Engineer: The target is a DUF1795 domain-containing protein from Bacteroidota.

Target sequence: MRLLPFFLLLCTLASAQGTKIVRDSFSISYPTGWTIDKEDPDYDPDALFSFDSPDGNNMIMFIIMNVPIDGEEMLNQQVTEFQKQLIKNPEITEFTQWGRYTGQGKILKGKLLGLTKGFVRIFVYADDDKSMLVVQQCYDDDFVTLKKDYELMEQSFRFSSDKKK

Starting minibinder: MRSPPDPDDRALVARAFRLQRRETVPRVLQFFLRHAADSENPERQLPYLERLAARFGFEEVREALERLREAVEARRRER

The two are predicted to dock like this:
């Protein structure tokens, strides 16, 4: 009796739900076809990592630290830095919710490098113990297809400490 | 007038984002180090932040790391 059909079914079920990552301080799922950029010399599986879309042209970055911060000050710094080179004179909108977390966020929309319509979405969460910076870059044309992929990552993200509290 | 993005344009933007990411990390670490130095318990975070700063070798964070060390020393003298 061959086990290959049963094994293929199990792999298919796992792929349909994405890949779950569990670390000491958080968990997150990312979609099939996305990759973790481990060639980044600054990559750290617990503190600093990025997921790339299947074609490598869209991405989301996380910085997670066990240090509280002033979320407004961090957000303003990041908005300034991304406007220096990547998006000049963007249309800016605000949001406060990323997944289950309430924080401070801005979406910078315009032409990336003056070339391609897209956006940079920046979110900062902080509480008494920890903080998180999330930066998403996506082209407008790609977002229709990738929106559910970004939603999977956003909606699945959990700090490990939330379960203890 | 350009209608759909050129594939070379997309690759260029993606590379630019990764370069911006490289600049973002030291500024974020500098920000965390400064905030920890001003906190009520700077000793709590010093070993963690020192390890990250040393691993990444960022000159931009050197001043902030020195300030954090001074805050820890000040708290130790109060004991």
């Amino acid at each position: 009796m061959r086990l290959l059909p049963f094994f293929l079914l199990l792999c298919t079920l796992a792929s349909a739900q994405g890949t779950k990552i569990v670390r000491d301080s958080f968990s997150i799922s990312y979609p099939t076809g996305w990759t973790i950029d481990k060639e980044d010399p600054d990559y750290d599986p617990d503190a600093l990592f990025s997921f790339d879309s299947p074609d490598g042209n869209n991405m989301i970055m996380f910085i997670i630290m066990n240090v509280p911060i002033d979320g407004e000050e961090m957000l303003n710094q990041q908005v300034t830095e991304f406007q220096k080179q990547l998006i000049k004179n963007p249309e800016i909108t605000e949001f406060t919710q990323w997944g289950r977390y309430t924080g401070q966020g801005k979406i910078l929309k315009g032409k990336l490098l003056g070339l391609t319509k897209g956006f940079v979405r920046i979110f900062v969460y902080a509480d008494d113990d920890k903080s998180m910076l999330v930066v998403q870059q996506c082209y407008d044309d790609d977002f229709v297809t990738l929106k559910k992929d970004y939603e999977l990552m956003e909606q699945s993200f959990r700090f490990s400490s939330d379960k203890k509290k | 007038m350009r209608s759909p993005p050129d594939p070379d344009d997309r690759a260029l933007v993606a590379r630019a984002f990764r370069l911006q990411r490289r600049e973002t990390v030291p500024r974020v670490l500098q920000f965390f180090l400064r905030h920890a130095a001003d906190s009520e318990n700077p000793e709590r975070q010093l070993p963690y932040l020192e390890r990250l700063a040393a691993r990444f070798g960022f000159e931009e964070v050197r001043e902030a790391l020195e300030r954090l060390r001074e805050a820890v020393e000040a708290r130790r003298r109060e004991r």

Analyst: All structures and outcomes here are computed predictions, not experimental measurements.

Engineer: What happens with binder replacements A14→M and T24→I? A14 rests against target N57, while T24 only grazes target M61, Q78 and F82.

Analyst: The variant ranks better and becomes the baseline. M14 reaches target G56, N57, N58 and M59, and I24 meets target F82, though binder R18 loses some contacts. Added nonpolar packing probably helps, but neither replacement can take sole credit.

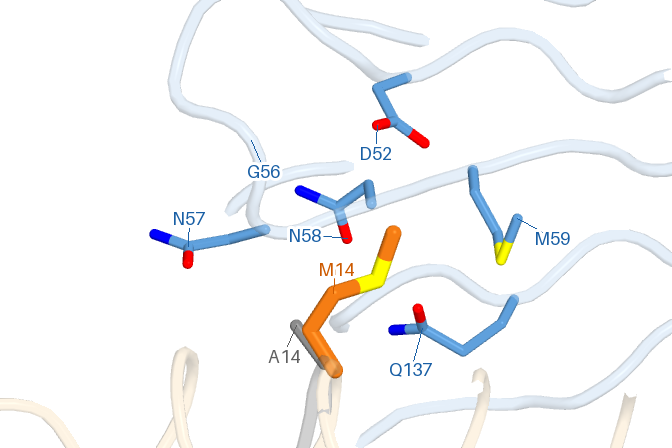
A14→M near target G56, N57, N58 and M59, with the old side chain gray, the new one orange and target residues blue. Only one of the repeated predictions is pictured each time, with dashes for its possible hydrogen bonds; the text goes by what most predictions agree on, which may be fewer bonds.

Engineer: And A16→L with R22→Q? A16 touches target L113; R22 lies against target P41 and forms a salt bridge with D42.

Analyst: Predicted affinity falls sharply, and no reliable bound arrangement emerges. Glutamine cannot keep the salt bridge, a possible cause, though leucine may contribute.

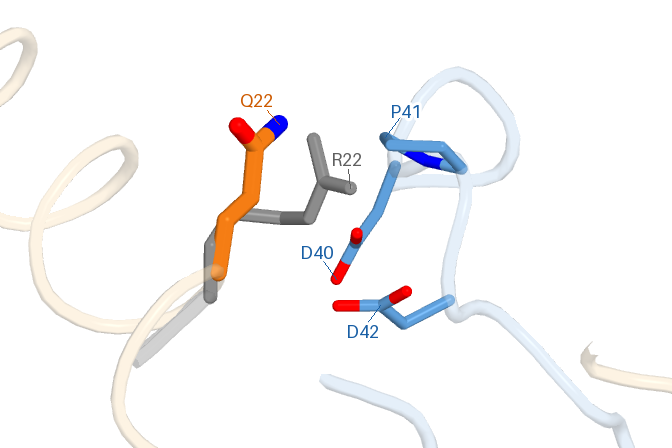
R22→Q beside target D40, P41 and D42.

Engineer: What about R27→H alone? R27 pairs with target E81 but also sits near the target's positive K84.

Analyst: That is predicted to be harmful. H27 holds no lasting target contact. Histidine is shorter and mostly neutral, so losing the salt bridge apparently outweighs any relief from repulsion.

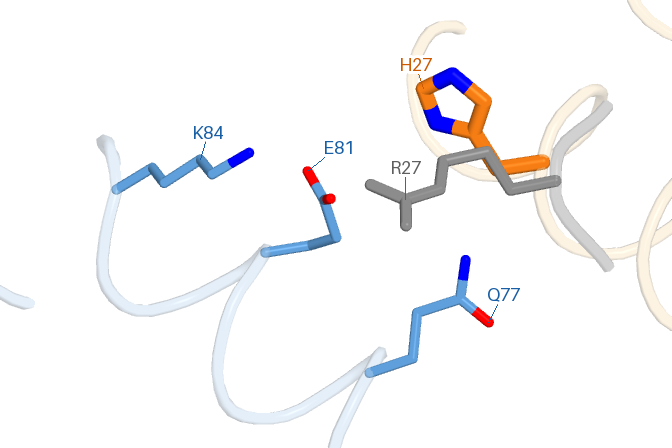
R27→H near target Q77, E81 and K84.

Engineer: Take E23→D with F31→Y. E23 brushes target Q85, and F31 sits against target E73 and M74.

Analyst: The variant ranks far worse. D23 still only brushes Q85, while Y31 adds contact with target I69 and hydrogen bonds to E73 and the D70 backbone. These contacts don't explain the drop, and either replacement could be responsible.

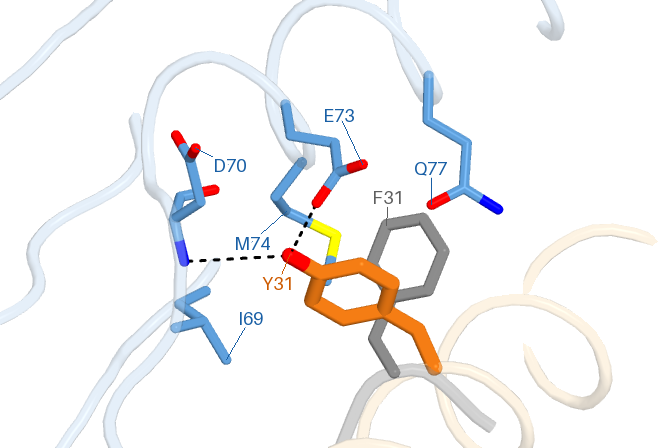
F31→Y among target I69, D70, E73 and M74.

Engineer: How do L12→I and F17→D fare? L12 hardly reaches target L113; F17 nestles among target M59, F82, L86, V135 and Q137.

Analyst: The modelled interaction gets much weaker, and the binder cannot be placed with confidence. Aspartate is the likelier culprit, since burying a charge in a largely hydrophobic pocket is costly, but it isn't isolated.

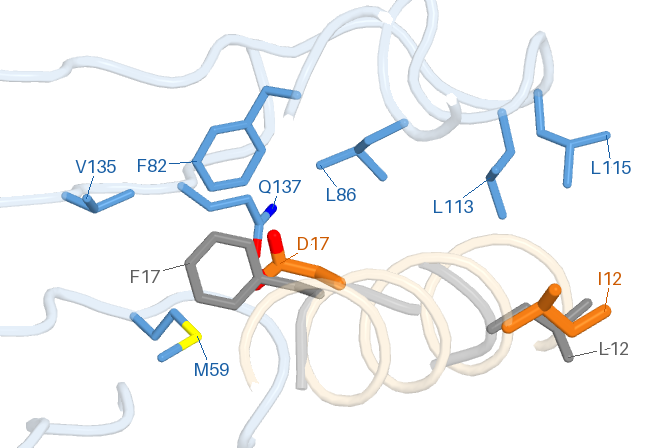
F17→D and L12→I near target M59, F82, L86, L113 and V135.

Engineer: Consider Q20→E with Q45→V. Q20 touches target F82 and hydrogen-bonds to the E81 backbone. Q45, in the binder's second helix, contacts target V67.

Analyst: Predicted affinity drops steeply, again without a trustworthy pose. Glutamate could repel target E81 and cannot donate that hydrogen bond. Valine, which suits helices less well, may also matter.

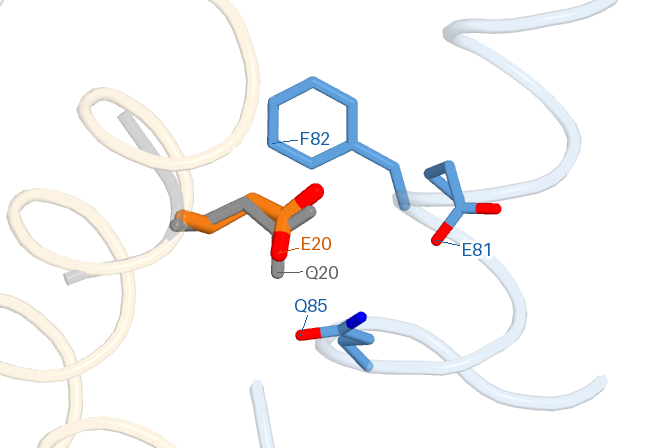
Q20→E beside target E81, F82 and Q85.

Engineer: And Q20→K alone, starting from those same contacts with target E81 and F82?

Analyst: It ranks far better and is the new baseline. K20 keeps the backbone hydrogen bond, adds a salt bridge to target E81 and a hydrogen bond to Q85, and lies along F82 and L86. Lysine seems to fit twice over: its carbon chain covers nonpolar surface while its tip complements the acid.

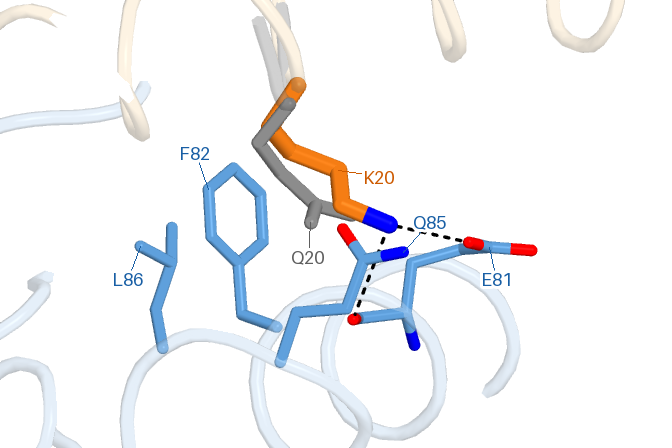
Q20→K beside target E81, F82, Q85 and L86.

Engineer: What of F17→M with R44→K? F17 fills the pocket around target F82, now also touching V120. R44 binds the target's D128 backbone and pairs with D129.

Analyst: The modelled interaction gets stronger, so both are carried forward. M17 retains target M59, F82, L86 and Q137 but loses V120 and V135, and K44 has no persistent contact. Flexible methionine may settle more comfortably, but the contacts don't account for the gain.

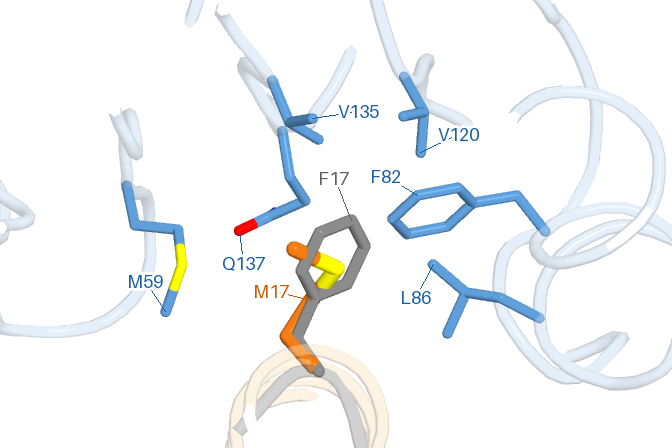
F17→M among target M59, F82, L86, V120, V135 and Q137.

Engineer: Now R21→K with R27→Q. R21 forms salt bridges with target D37 and D40, hydrogen-bonds to S50 and touches M61. R27 pairs with target E81.

Analyst: Together they are predicted to be very harmful. K21 preserves those polar links. Q27 hydrogen-bonds to target Q78 but gives up the E81 salt bridge. As with histidine, losing that charge plausibly hurts, though lysine may share the blame.

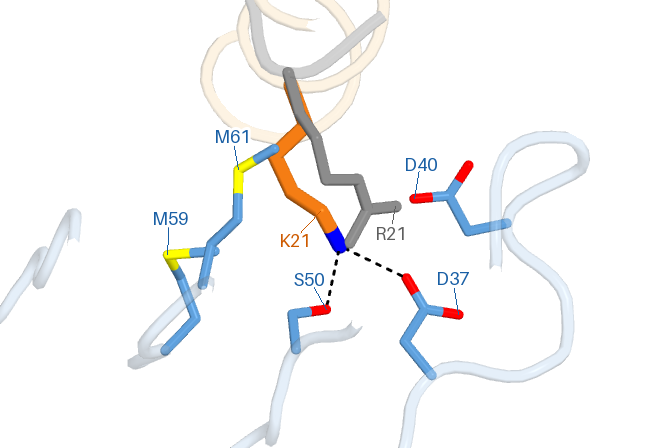
R21→K near target D37, D40, S50 and M61.

Engineer: What about F31→H with Y48→F? F31 covers target I69, E73, M74 and Q77. Y48 lies along target M65 through V67, hydrogen-bonding to the N66 backbone.

Analyst: This ranks much worse. H31 loses target Q77. F48, lacking the hydroxyl, loses the hydrogen bond and shifts toward target D44, A47 and L48. Either a more polar ring at 31 or the missing anchor at 48 could explain it.

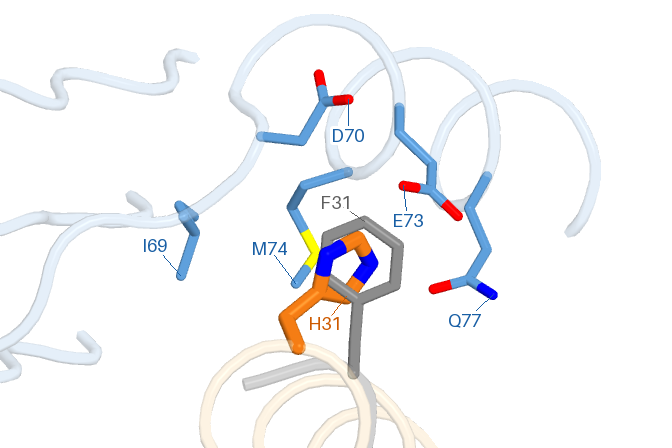
F31→H near target I69, E73, M74 and Q77.

Engineer: Suppose R21→K comes with R22→H. These arginines pair with target D37 and D40, and with target D42, respectively.

Analyst: Predicted affinity falls. K21 keeps its salt bridges, but H22 offers target D42 only a hydrogen bond and leaves P41. This acidic loop may prefer a full positive charge, although the two effects aren't separated.

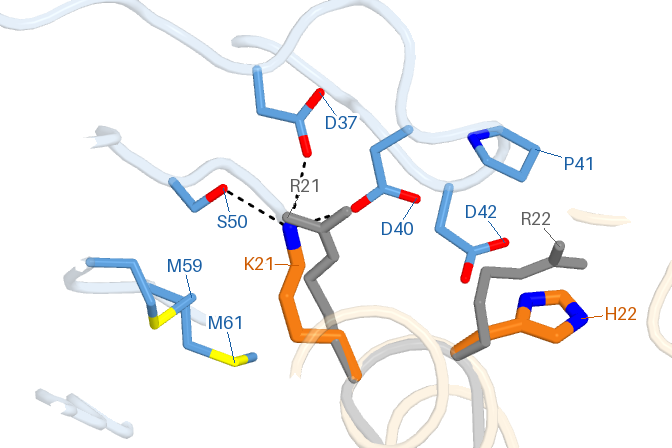
R21→K and R22→H near target D37, D40, P41 and D42.

Engineer: And S39→F with Y48→F? S39 is in a binder loop with no regular target contact, while Y48 holds the target's N66 backbone.

Analyst: The variant ranks far worse and has no dependable pose. Both variants lacking the Y48 hydroxyl fare badly, suggesting it matters, but a bulky phenylalanine could also disturb the binder's loop.

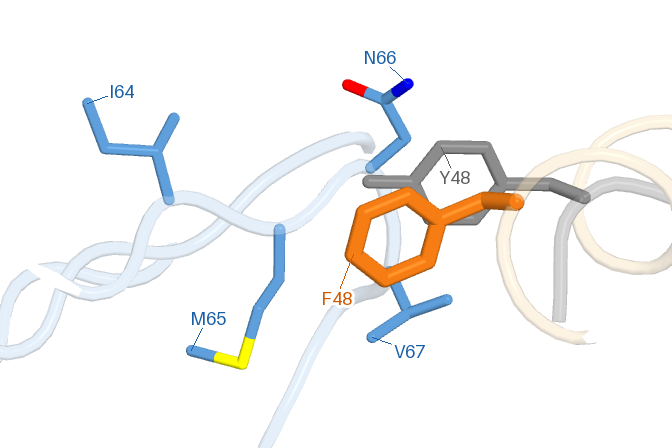
Y48→F beside target M65, N66 and V67.

Engineer: What does I24→W do? In the current baseline, I24 touches target M61.

Analyst: The modelled interaction gets weaker. W24 spreads across target M61, I63, E81, F82, L133 and V135 and hydrogen-bonds to Q78. However, binder M17 loses target M59 and F82, and binder A16 loses target L113. The large ring probably gains its contacts by displacing neighbours.

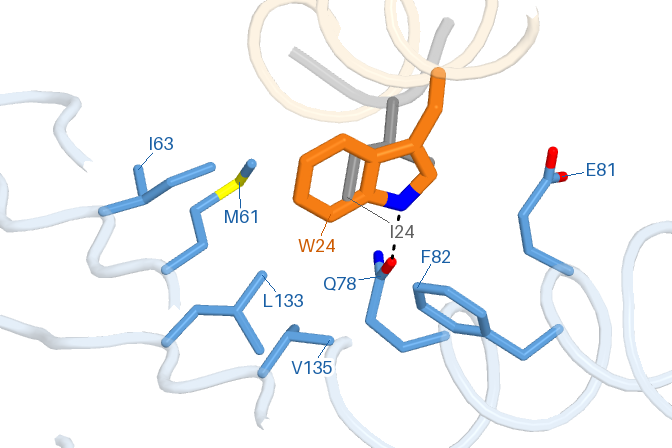
I24→W among target M61, I63, Q78, F82, L133 and V135.

Engineer: How about R21→K with F56→H? R21 engages target D37, D40 and S50; F56 rests on target D42, D44 and L48.

Analyst: It ranks worse. K21 keeps its polar partners. H56 hydrogen-bonds to target D42 but loses the ring's packing, and binder R22 loses its D42 salt bridge. That disruption may be responsible. Still, every variant with K21 falls behind, so lysine remains suspect.

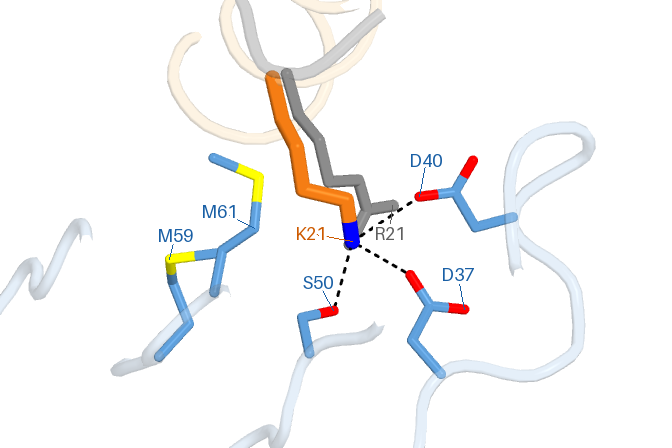
R21→K beside target D37, D40, S50 and M61.

Engineer: And A16→Y, where alanine touches target L113?

Analyst: It is predicted to be harmless, ranking about level, so the baseline stays. Y16 adds target Q85 and L86, while binder R10, M17 and R27 each give up some contact. Gains and losses may cancel. This tolerance for bulk hints that R22→Q, rather than A16→L, drove their joint decline.

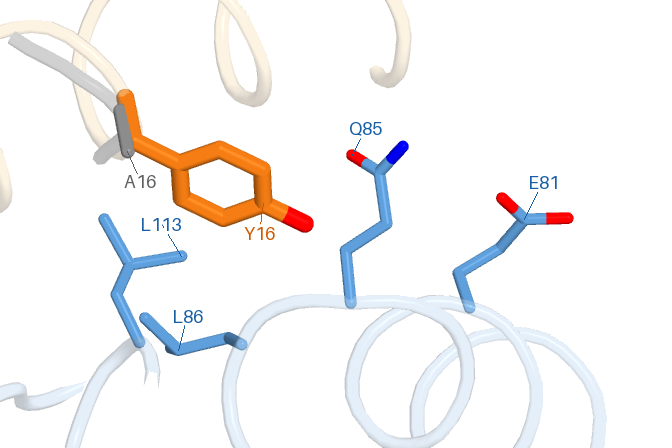
A16→Y near target Q85, L86 and L113.

Engineer: What about V25→N? V25 sits against target L48.

Analyst: Predicted affinity goes down. N25 still touches L48 and adds a hydrogen bond to target D42. That bond presumably doesn't repay placing a polar amide against leucine, and asparagine is also a poor helix former.

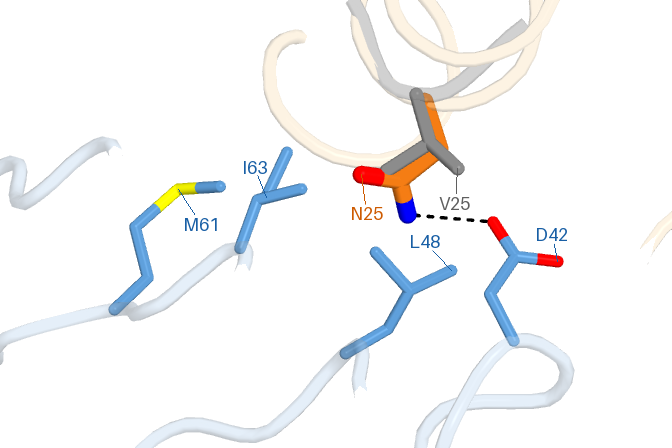
V25→N near target D42 and L48.

Engineer: Which design ranks best overall?

Analyst: The one carrying A14→M, F17→M, Q20→K, T24→I and R44→K. It ranks far better than the start, with a confidently predicted interface.

Final sequence: MRSPPDPDDRALVMRAMRLKRREIVPRVLQFFLRHAADSENPEKQLPYLERLAARFGFEEVREALERLREAVEARRRER

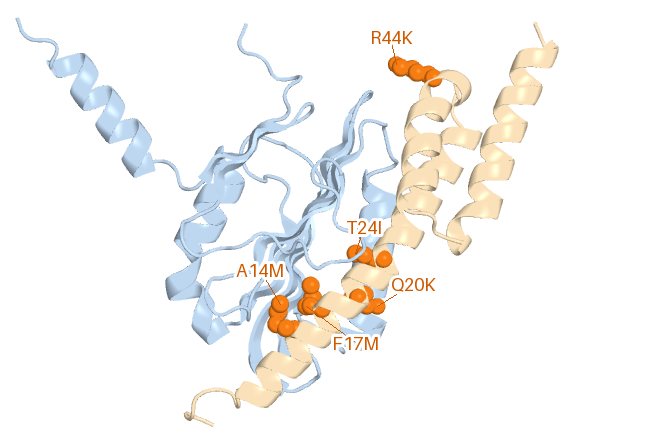
The final complex, with the target pale blue, the binder pale orange and side chains that differ from the start as orange spheres.

Engineer: So what does this target want from a binder?

Analyst: The predictions favor a helix with a hydrophobic face bordered by positive charges. On that face, binder M14 covers target G56 through M59, M17 occupies the pocket by target F82 and L86, and I24 and V25 meet target M61 and L48. Binder V13, V28, F31 and F32 extend the packing, though V13, V28 and F32 go untested.

Along the edges, binder K20 and R27 pair with target E81, the clearest evidence from single replacements, while R18, R21 and R22 meet the acidic patch of target D37, D40, D42 and D52. In the second helix, the predictions favor keeping Y48 for the target's N66 backbone and F56 against target L48, though that evidence comes from paired replacements.

They argue against tryptophan at binder position 24, asparagine at 25 and losing the charge at 27, and more tentatively against acids at 17 or 20 and neutral residues at 22. Extra contacts or hydrogen bonds are not enough when they cost well-matched packing or salt bridges.